Substitutions in a nanobody designed against an Mrr domain-containing protein

The target was a restriction endonuclease type IV Mrr domain-containing protein, with the sequence: MTGYEFEHFLKTLFGKMGYRVEHTKLSGDQGADLIISKLGEKIVVQAKRQSAKINNKAIQQAVAAVKHYGADRGMVVTNSQFTRSAVELANSNNIELLNRSELQKLIGKYF

The starting nanobody (VHH) had the sequence: QVQLQESGGGLVQAGGSLRLSCAASGNINSRSTKGWYRQAPGKEREFVAAITWKGNAEYADSVKGRFTISRDNAKNTVYLQMNSLKPEDTAVYYCASKFPLYWGQGTQVTVSS

A model of the two together, with the target as the first chain:
Amino acid sequence: MTGYEFEHFLKTLFGKMGYRVEHTKLSGDQGADLIISKLGEKIVVQAKRQSAKINNKAIQQAVAAVKHYGADRGMVVTNSQFTRSAVELANSNNIELLNRSELQKLIGKYF
Amino acid sequence: QVQLQESGGGLVQAGGSLRLSCAASGNINSRSTKGWYRQAPGKEREFVAAITWKGNAEYADSVKGRFTISRDNAKNTVYLQMNSLKPEDTAVYYCASKFPLYWGQGTQVTVSS
Repeated sequence: MTGYEFEHFLKTLFGKMGYRVEHTKLSGDQGADLIISKLGEKIVVQAKRQSAKINNKAIQQAVAAVKHYGADRGMVVTNSQFTRSAVELANSNNIELLNRSELQKLIGKYF
Repeated sequence: QVQLQESGGGLVQAGGSLRLSCAASGNINSRSTKGWYRQAPGKEREFVAAITWKGNAEYADSVKGRFTISRDNAKNTVYLQMNSLKPEDTAVYYCASKFPLYWGQGTQVTVSS
């Protein structure tokens, strides 16, 4: 499964969860791969498909994407795990994290 | 580890009111959408209400006009004001966060006729 395939899978998943979902015009360029919205809340989503843990660099990118796209908050979704420093940075910057086990639970619920 | 704690349930007569509280603690994202679900004996857990960090709310049709969800972002707490209670509102009420992936332990609400 490529990163492109992972992004399209997440589009389907968030759609089944009731979100309106858009791909960004320049996939990945501005630190966001998807923009999702529900109940008037706009969330930028960064999709990270990799074996290594996601470090704080991904969180910094998500923070920048929130500002760039004028979103209410940001999210990083991965098929892997987050480093402790990434979790701490995300908490202080209101970035939602969705790791492998959480993603698997959502898949089980909506597929 | 429990990161959502409900309180305020109990026994009430039909037509009465209760206010449930849910305190979120630990590393739960303070801007996440939070909500309430309920489960009556022998039934599936059902959606009751949800509220975004900005204060936008959604309700199940069965409670619309009777229940009000609110949040205090400074306290990381959500509330459910339940008015005009009916016996069919009897259930365990669960606070939920993150899509929801995380649940409190639940608080019993029993409405007698």

All structures and outcomes described here were computed, and none was verified by experiment.

The first candidate changed F to R at position 99, in the binder's CDR3. The phenylalanine had rested in a hydrophobic patch formed by target F14, M17, Y19, M75, L98 and L106. The substitution was strongly disfavored by the calculation, and the starting design remained the running best. The variant could not be placed reliably on the target, probably because burying a charge among such nonpolar residues is costly.

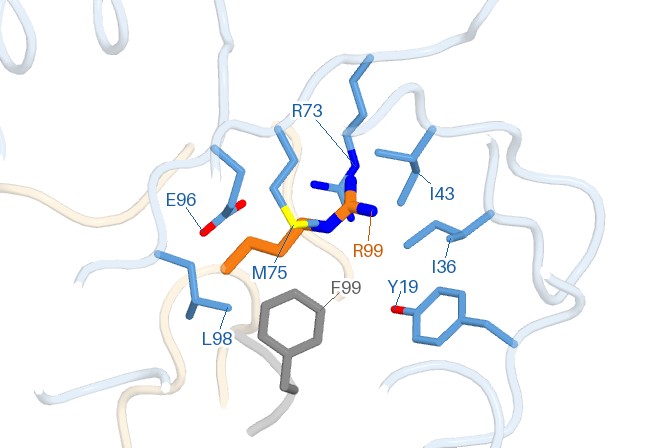
F to R at position 99, overlaid on the earlier pose, with the old side chain gray, the new one orange and target residues, including Y19, M75 and L98, blue. In every panel, a dashed line is a polar contact in that particular model; only those that persist from model to model count as bonds in the text.

The second candidate combined T to V at position 52, in CDR2, with P to T at position 100, in CDR3. T52 had lain against target L39 and E41, while P100 had only grazed target K109. The pair came out ahead in the prediction, and both substitutions entered the running best. V52 kept the same neighbors and T100 formed a hydrogen bond to K109. Target E96 also gained a hydrogen bond from binder S32 and lost its packing with binder N29. Valine may have suited the nonpolar L39, and threonine supplied a hydroxyl, but neither could be credited alone.

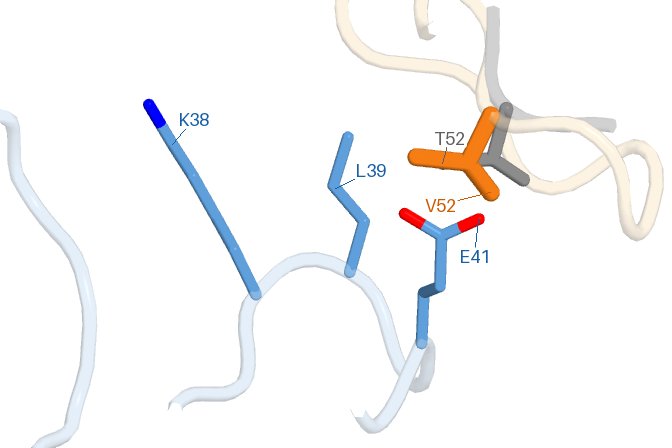
T to V at position 52, beside target K38, L39 and E41.

In CDR1, S to Y at position 32 replaced the serine that was hydrogen-bonded to target E96. The prediction was essentially unchanged, and the substitution was not kept. The tyrosine leaned against E96 without the bond, while binder F99 added contacts with target F14 and E96, so packing may have compensated for the lost polar interaction.

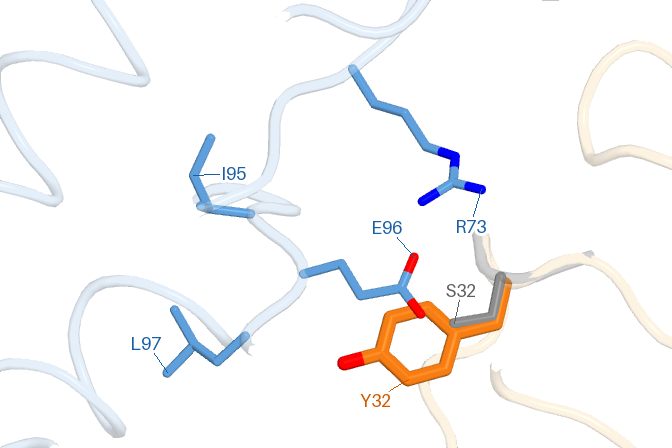
S to Y at position 32, near target R73, I95 and E96.

The neighboring CDR1 substitution, T to S at position 33, shortened a residue in marginal contact with target E41 and R73. It came out level with the running best and was set aside. Serine brushed only R73, while binder N29 and R31 settled against target E96 and R73, respectively. The threonine methyl group apparently contributed little.

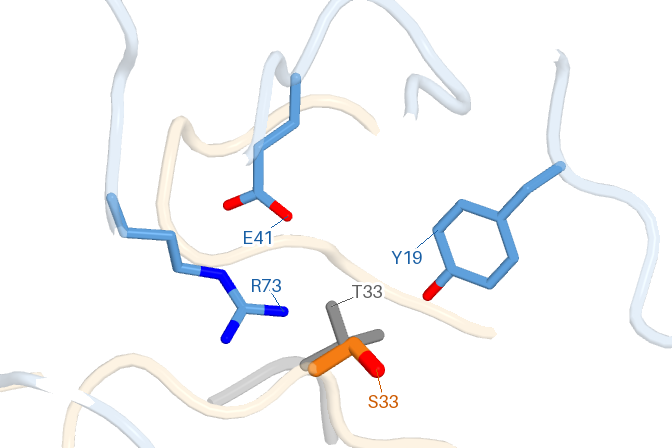
T to S at position 33, with target Y19, E41 and R73.

The next candidate carried L to Q at position 101, in CDR3, where leucine had nestled against E102, K105 and L106 on a target helix. This was predicted to impair binding. Glutamine stayed against E102 and bonded to its backbone but gave up K105 and L106, while binder N29 gained a bond to the backbone of target I95. The new hydrogen bonds seemingly could not replace leucine's nonpolar contact with the helix.

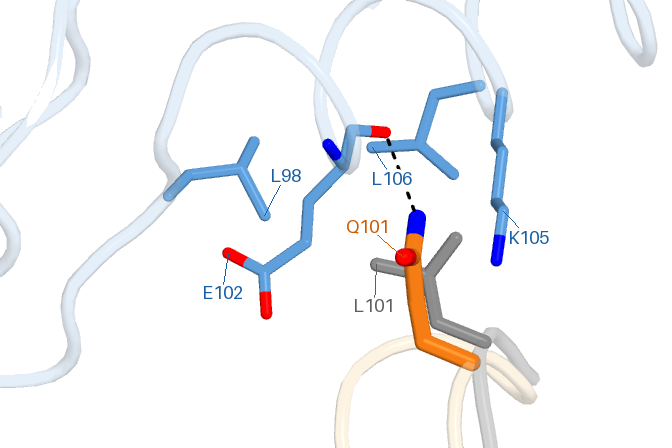
L to Q at position 101, against target E102, K105 and L106.

With F to L at position 99, an aliphatic side chain replaced the ring then touching target M17, Y19, M75, L98 and L106. The calculation favored neither version, and phenylalanine stayed. Leucine retained all those partners except M75, which suggested that the patch needed hydrophobic bulk more than aromaticity.

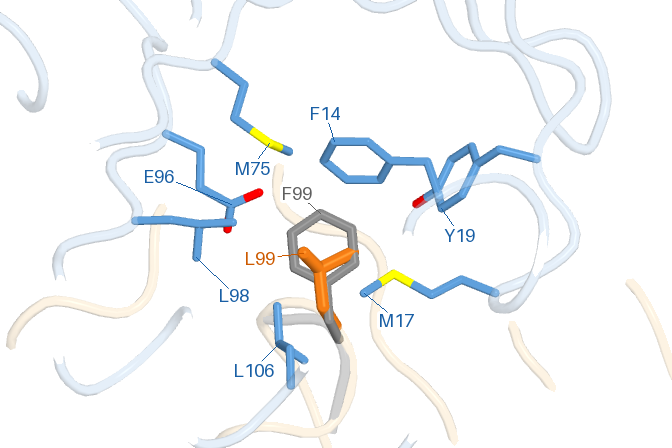
F to L at position 99, among target M17, Y19, M75, L98 and L106.

Another CDR3 candidate made the substitution T to S at position 100, where threonine had been hydrogen-bonded to target K109. It was computed to be neutral and was not adopted. Serine made only glancing contact with K109, so that bond was probably worth little.

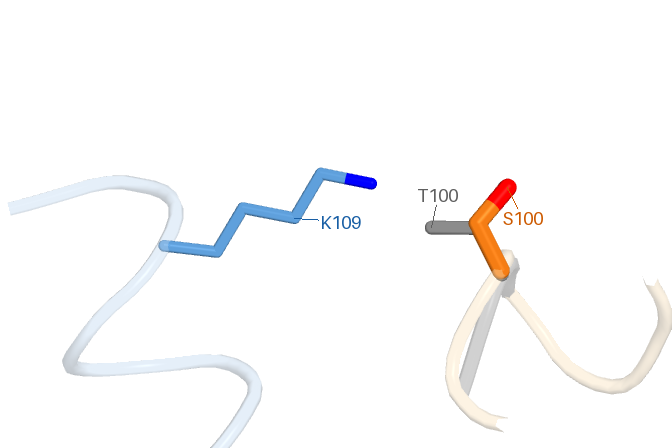
T to S at position 100, beside target K109.

In CDR1, R to H at position 31 removed an arginine that had bonded to the backbone of target D72 and lain against target N94. Predicted binding hardly moved, and the running best stood. Histidine both touched and hydrogen-bonded to N94, binder N29 bonded to the backbone of target I95, and binder K98 came to rest on target E102. These gains may have balanced the lost bond, or the arginine may have been dispensable.

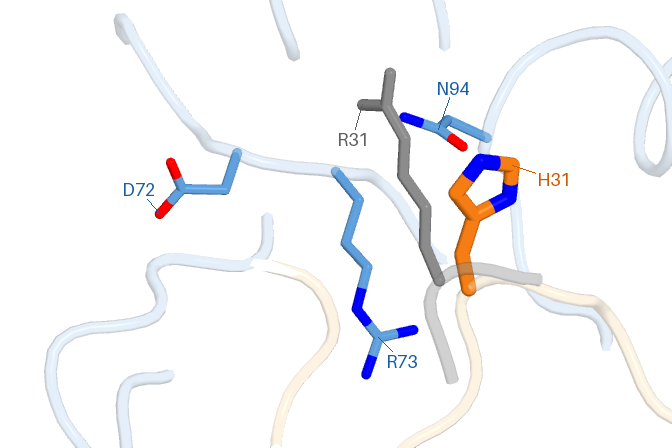
R to H at position 31, with target D72, R73 and N94.

One candidate paired S to R at position 30, in CDR1, with K to G at position 98, in CDR3. S30 had scarcely reached target N94, whereas K98 had lain along target E96, bonded to the backbone of target L97 and formed a salt bridge with target E102. The pair came out about even in the prediction and was not retained. R30 and G98 only skimmed the target, and binder S32 lost its bond to E96. However, binder N29 engaged target I95 and E96, and binder R31 met target R73, which perhaps offset the missing lysine.

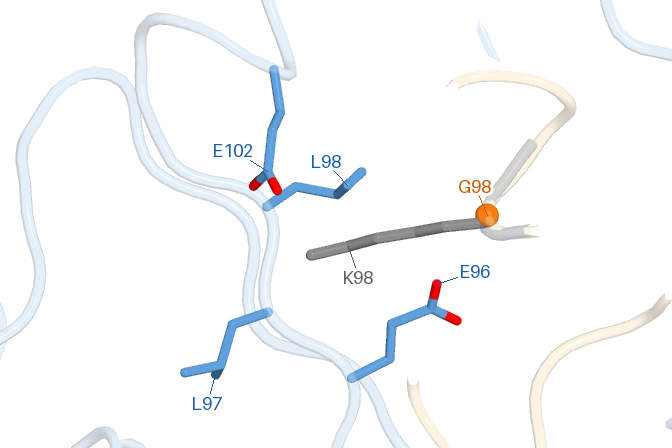
K to G at position 98, near target E96, L97 and E102.

A further pair joined N to S at position 29, in CDR1, with K to T at position 98. N29 had lightly touched target A90, N94, I95 and E96, and K98 had held target E96, L97 and E102. This combination was computed to be unfavorable. S29 sat against E96, but T98 reproduced neither the backbone bond nor the salt bridge, and binder S32 again lost its bond. Binder R31 gained contact with target R73, and binder F99 with target F14 and Y110. Since the candidate with glycine at position 98 had been tolerated, loss of the lysine alone did not explain the result.

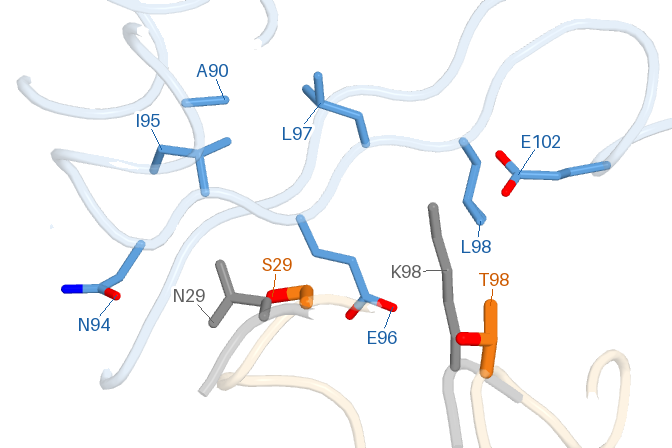
K to T at position 98 and N to S at position 29, with target N94, E96, L97 and E102.

In CDR2, W to Y at position 53 exchanged a tryptophan that had made only slight contact with target E41. The substitution was predicted to improve binding and was carried forward. Y53 formed a hydrogen bond to E41 through its own backbone, and binder F99 regained target F14. Because the new bond came from the main chain, the smaller ring probably helped by letting the loop settle.

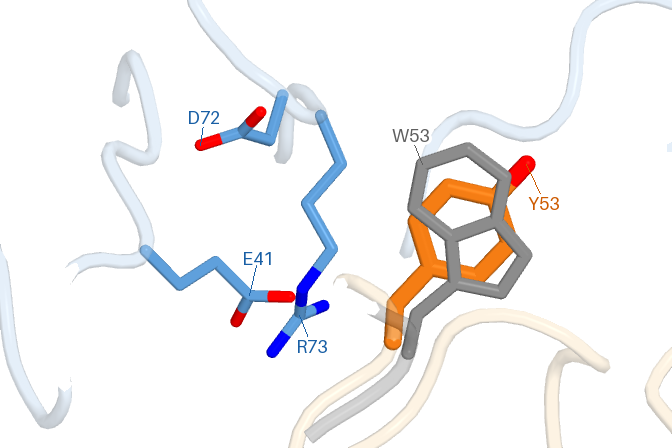
W to Y at position 53, beside target E41, D72 and R73.

On this new running best, S to R at position 32 was combined with Y to H at position 53. The old residues had been hydrogen-bonded to target E96 and E41, respectively. The candidate fell far behind in the prediction. R32 formed a salt bridge with E96, but H53 lost the bond to E41, and packing lapsed between binder F99 and target F14 and between binder Y102 and target E102. Either substitution might have shifted the binder at a cost greater than the salt bridge repaid.

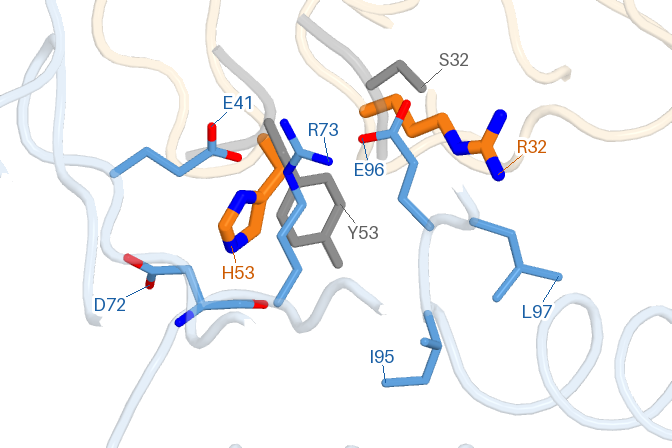
Y to H at position 53 and S to R at position 32, with target E41, R73 and E96.

The CDR3 substitution Y to E at position 102 replaced a tyrosine that had touched and hydrogen-bonded to the target's E102. The calculation strongly disfavored it. The new glutamate paired with target K105, while binder S32 and K98 lost their hold on target E96 and L97. K98 instead lay against target M17 and near the like charge of target K38, which formed a salt bridge with binder E58. Repulsion between the new glutamate and target E102 plausibly drove this rearrangement.

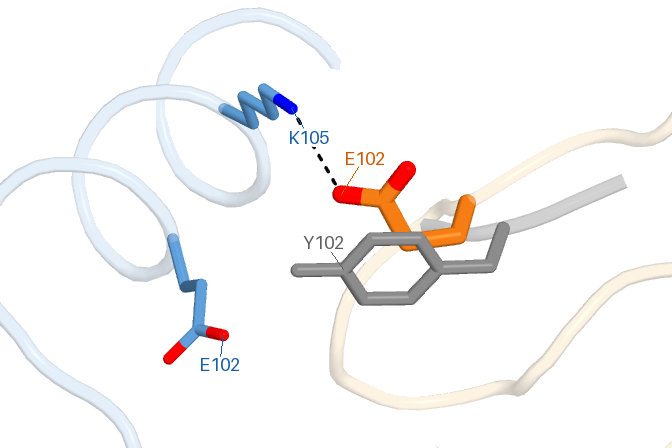
Y to E at binder position 102, facing target E102 and K105.

Next came E to M at position 58, in CDR2, where glutamate had rested on target L39. This candidate came out behind in the prediction. Methionine rested on the same leucine and no other interaction changed, so the contacts offered no explanation.

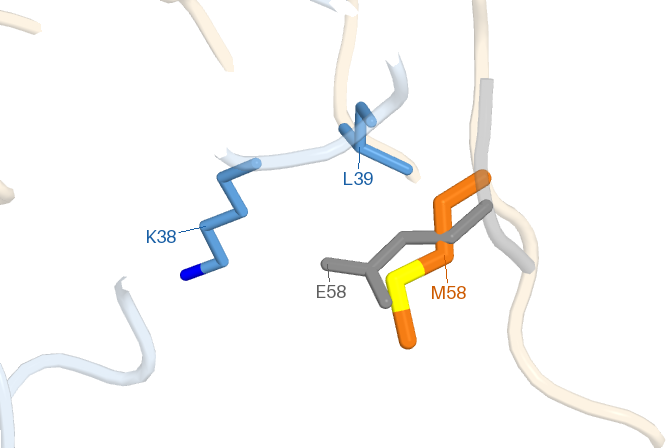
E to M at position 58, near target K38 and L39.

Another candidate combined S to N at position 32 with A to L at position 57, in CDR2. S32 had bonded to target E96, and A57 had just reached target L39. The pair was predicted to impair binding severely. N32 preserved the bond, but L57 found no stable partner and binder N56 stopped packing against L39, although binder R31 and Y53 gained bonds to target N91 and N94, respectively. The bulkier leucine may have displaced CDR2, but its effect was not isolated.

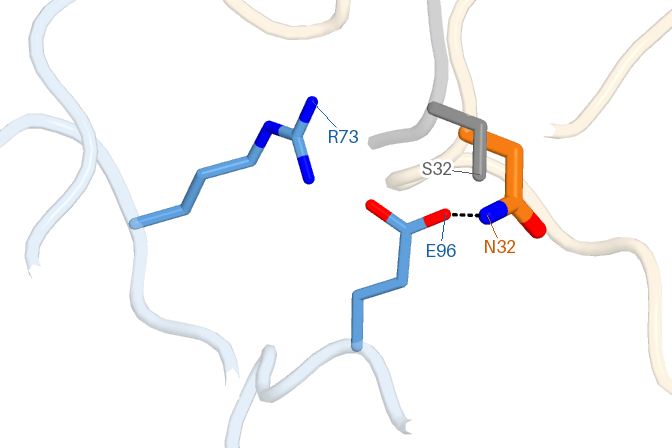
S to N at position 32, with target R73 and E96.

With V to H at position 52, a polar ring replaced the CDR2 valine seated against target L39 and E41. It was computed to be highly unfavorable. Histidine only grazed target K38, L39 and E41, binder K54 lost its bond to the backbone of target G40, and binder F99 parted from target F14. The site had accommodated both threonine and valine, so it probably required a compact side chain.

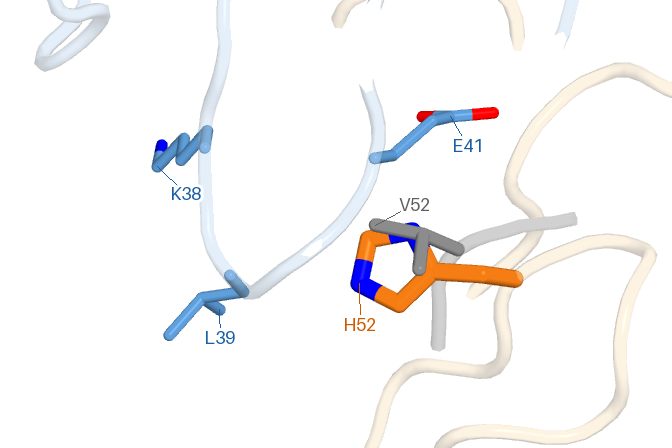
V to H at position 52, beside target K38, L39 and E41.

In CDR3, T to N at position 100 again removed the threonine bonded to target K109. The calculation showed no appreciable difference, and threonine was retained. Asparagine, like serine earlier, hardly met K109, reinforcing the inference that this bond mattered little.

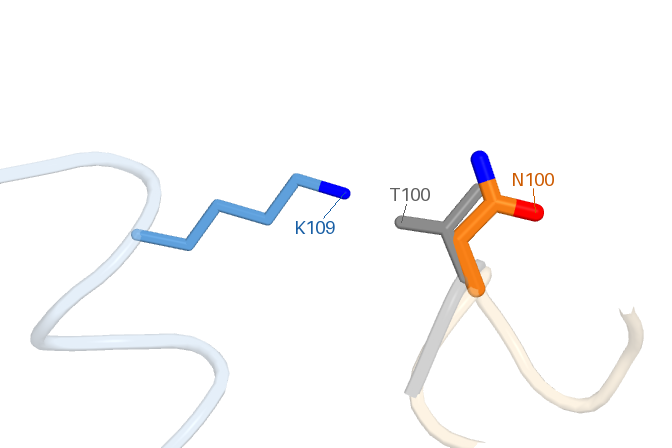
T to N at position 100, next to target K109.

Within the same loop, F to Q at position 99 was paired with L to Y at position 101. F99 had contacted target F14, M17, Y19, M75 and L106, and L101 had contacted target E102, K105 and L106. The candidate came out far behind in the prediction, with no dependable placement on the target. Polarity at position 99 was a likely cause, given the arginine result, although the larger residue at position 101 could also have contributed.

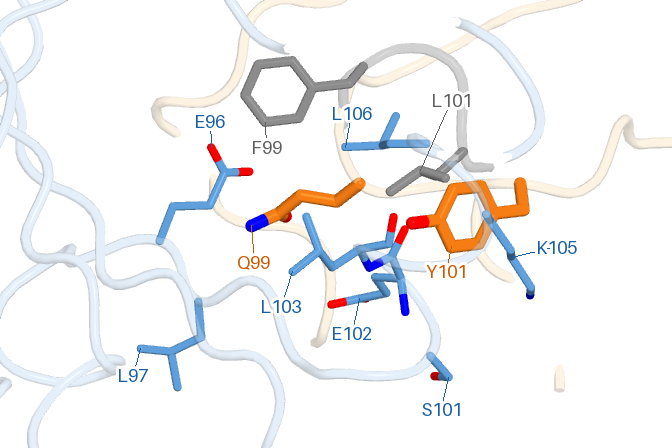
L to Y at position 101 and F to Q at position 99, overlaid on the earlier pose, with target E96, E102, K105 and L106.

The CDR1 substitution R to S at position 31 shortened an arginine that by then lay against target R73 and N94 and bonded to R73 through its own backbone. It was favored by the calculation and joined the running best. Serine kept the backbone bond and the N94 contact, while binder N29 and Y53 gained hydrogen bonds to target N91 and N94, respectively. Removing a positive charge beside R73 may have helped, but histidine had brought no gain in an earlier background, so small size perhaps mattered too.

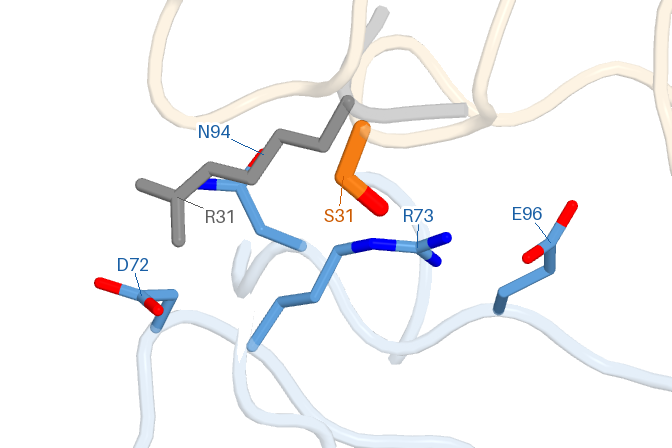
R to S at position 31, with target D72, R73, N94 and E96.

The best design overall thus carried R to S at position 31, T to V at position 52, W to Y at position 53 and P to T at position 100. It came out far ahead of the starting design in the prediction, with a confidently modelled interface. Its sequence was: QVQLQESGGGLVQAGGSLRLSCAASGNINSSSTKGWYRQAPGKEREFVAAIVYKGNAEYADSVKGRFTISRDNAKNTVYLQMNSLKPEDTAVYYCASKFTLYWGQGTQVTVSS

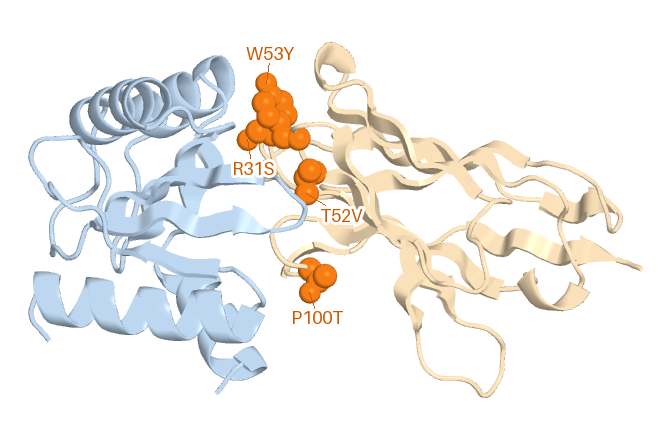
The final complex, with the target pale blue, the binder pale orange and the side chains that differ from the start as orange spheres.

Taken together, the predictions favored a hydrophobic anchor in the binder's CDR3: phenylalanine or leucine at position 99 for the patch around target M17, Y19 and L106, leucine at position 101 along the target helix, and tyrosine at position 102 against target E102. In CDR2 they favored a compact residue at position 52 beside target L39 and E41, tyrosine at position 53 and glutamate over methionine at position 58. In CDR1, small polar residues, notably serine at position 31, suited the target surface around R73, N91, N94 and E96. Binder positions 33 and 100 tolerated the small polar alternatives tried. The changes to avoid were charged or polar side chains at positions 99 and 101, an acid at position 102 and bulk at position 52, and a new hydrogen bond or salt bridge was no assurance of better predicted binding when existing packing was lost.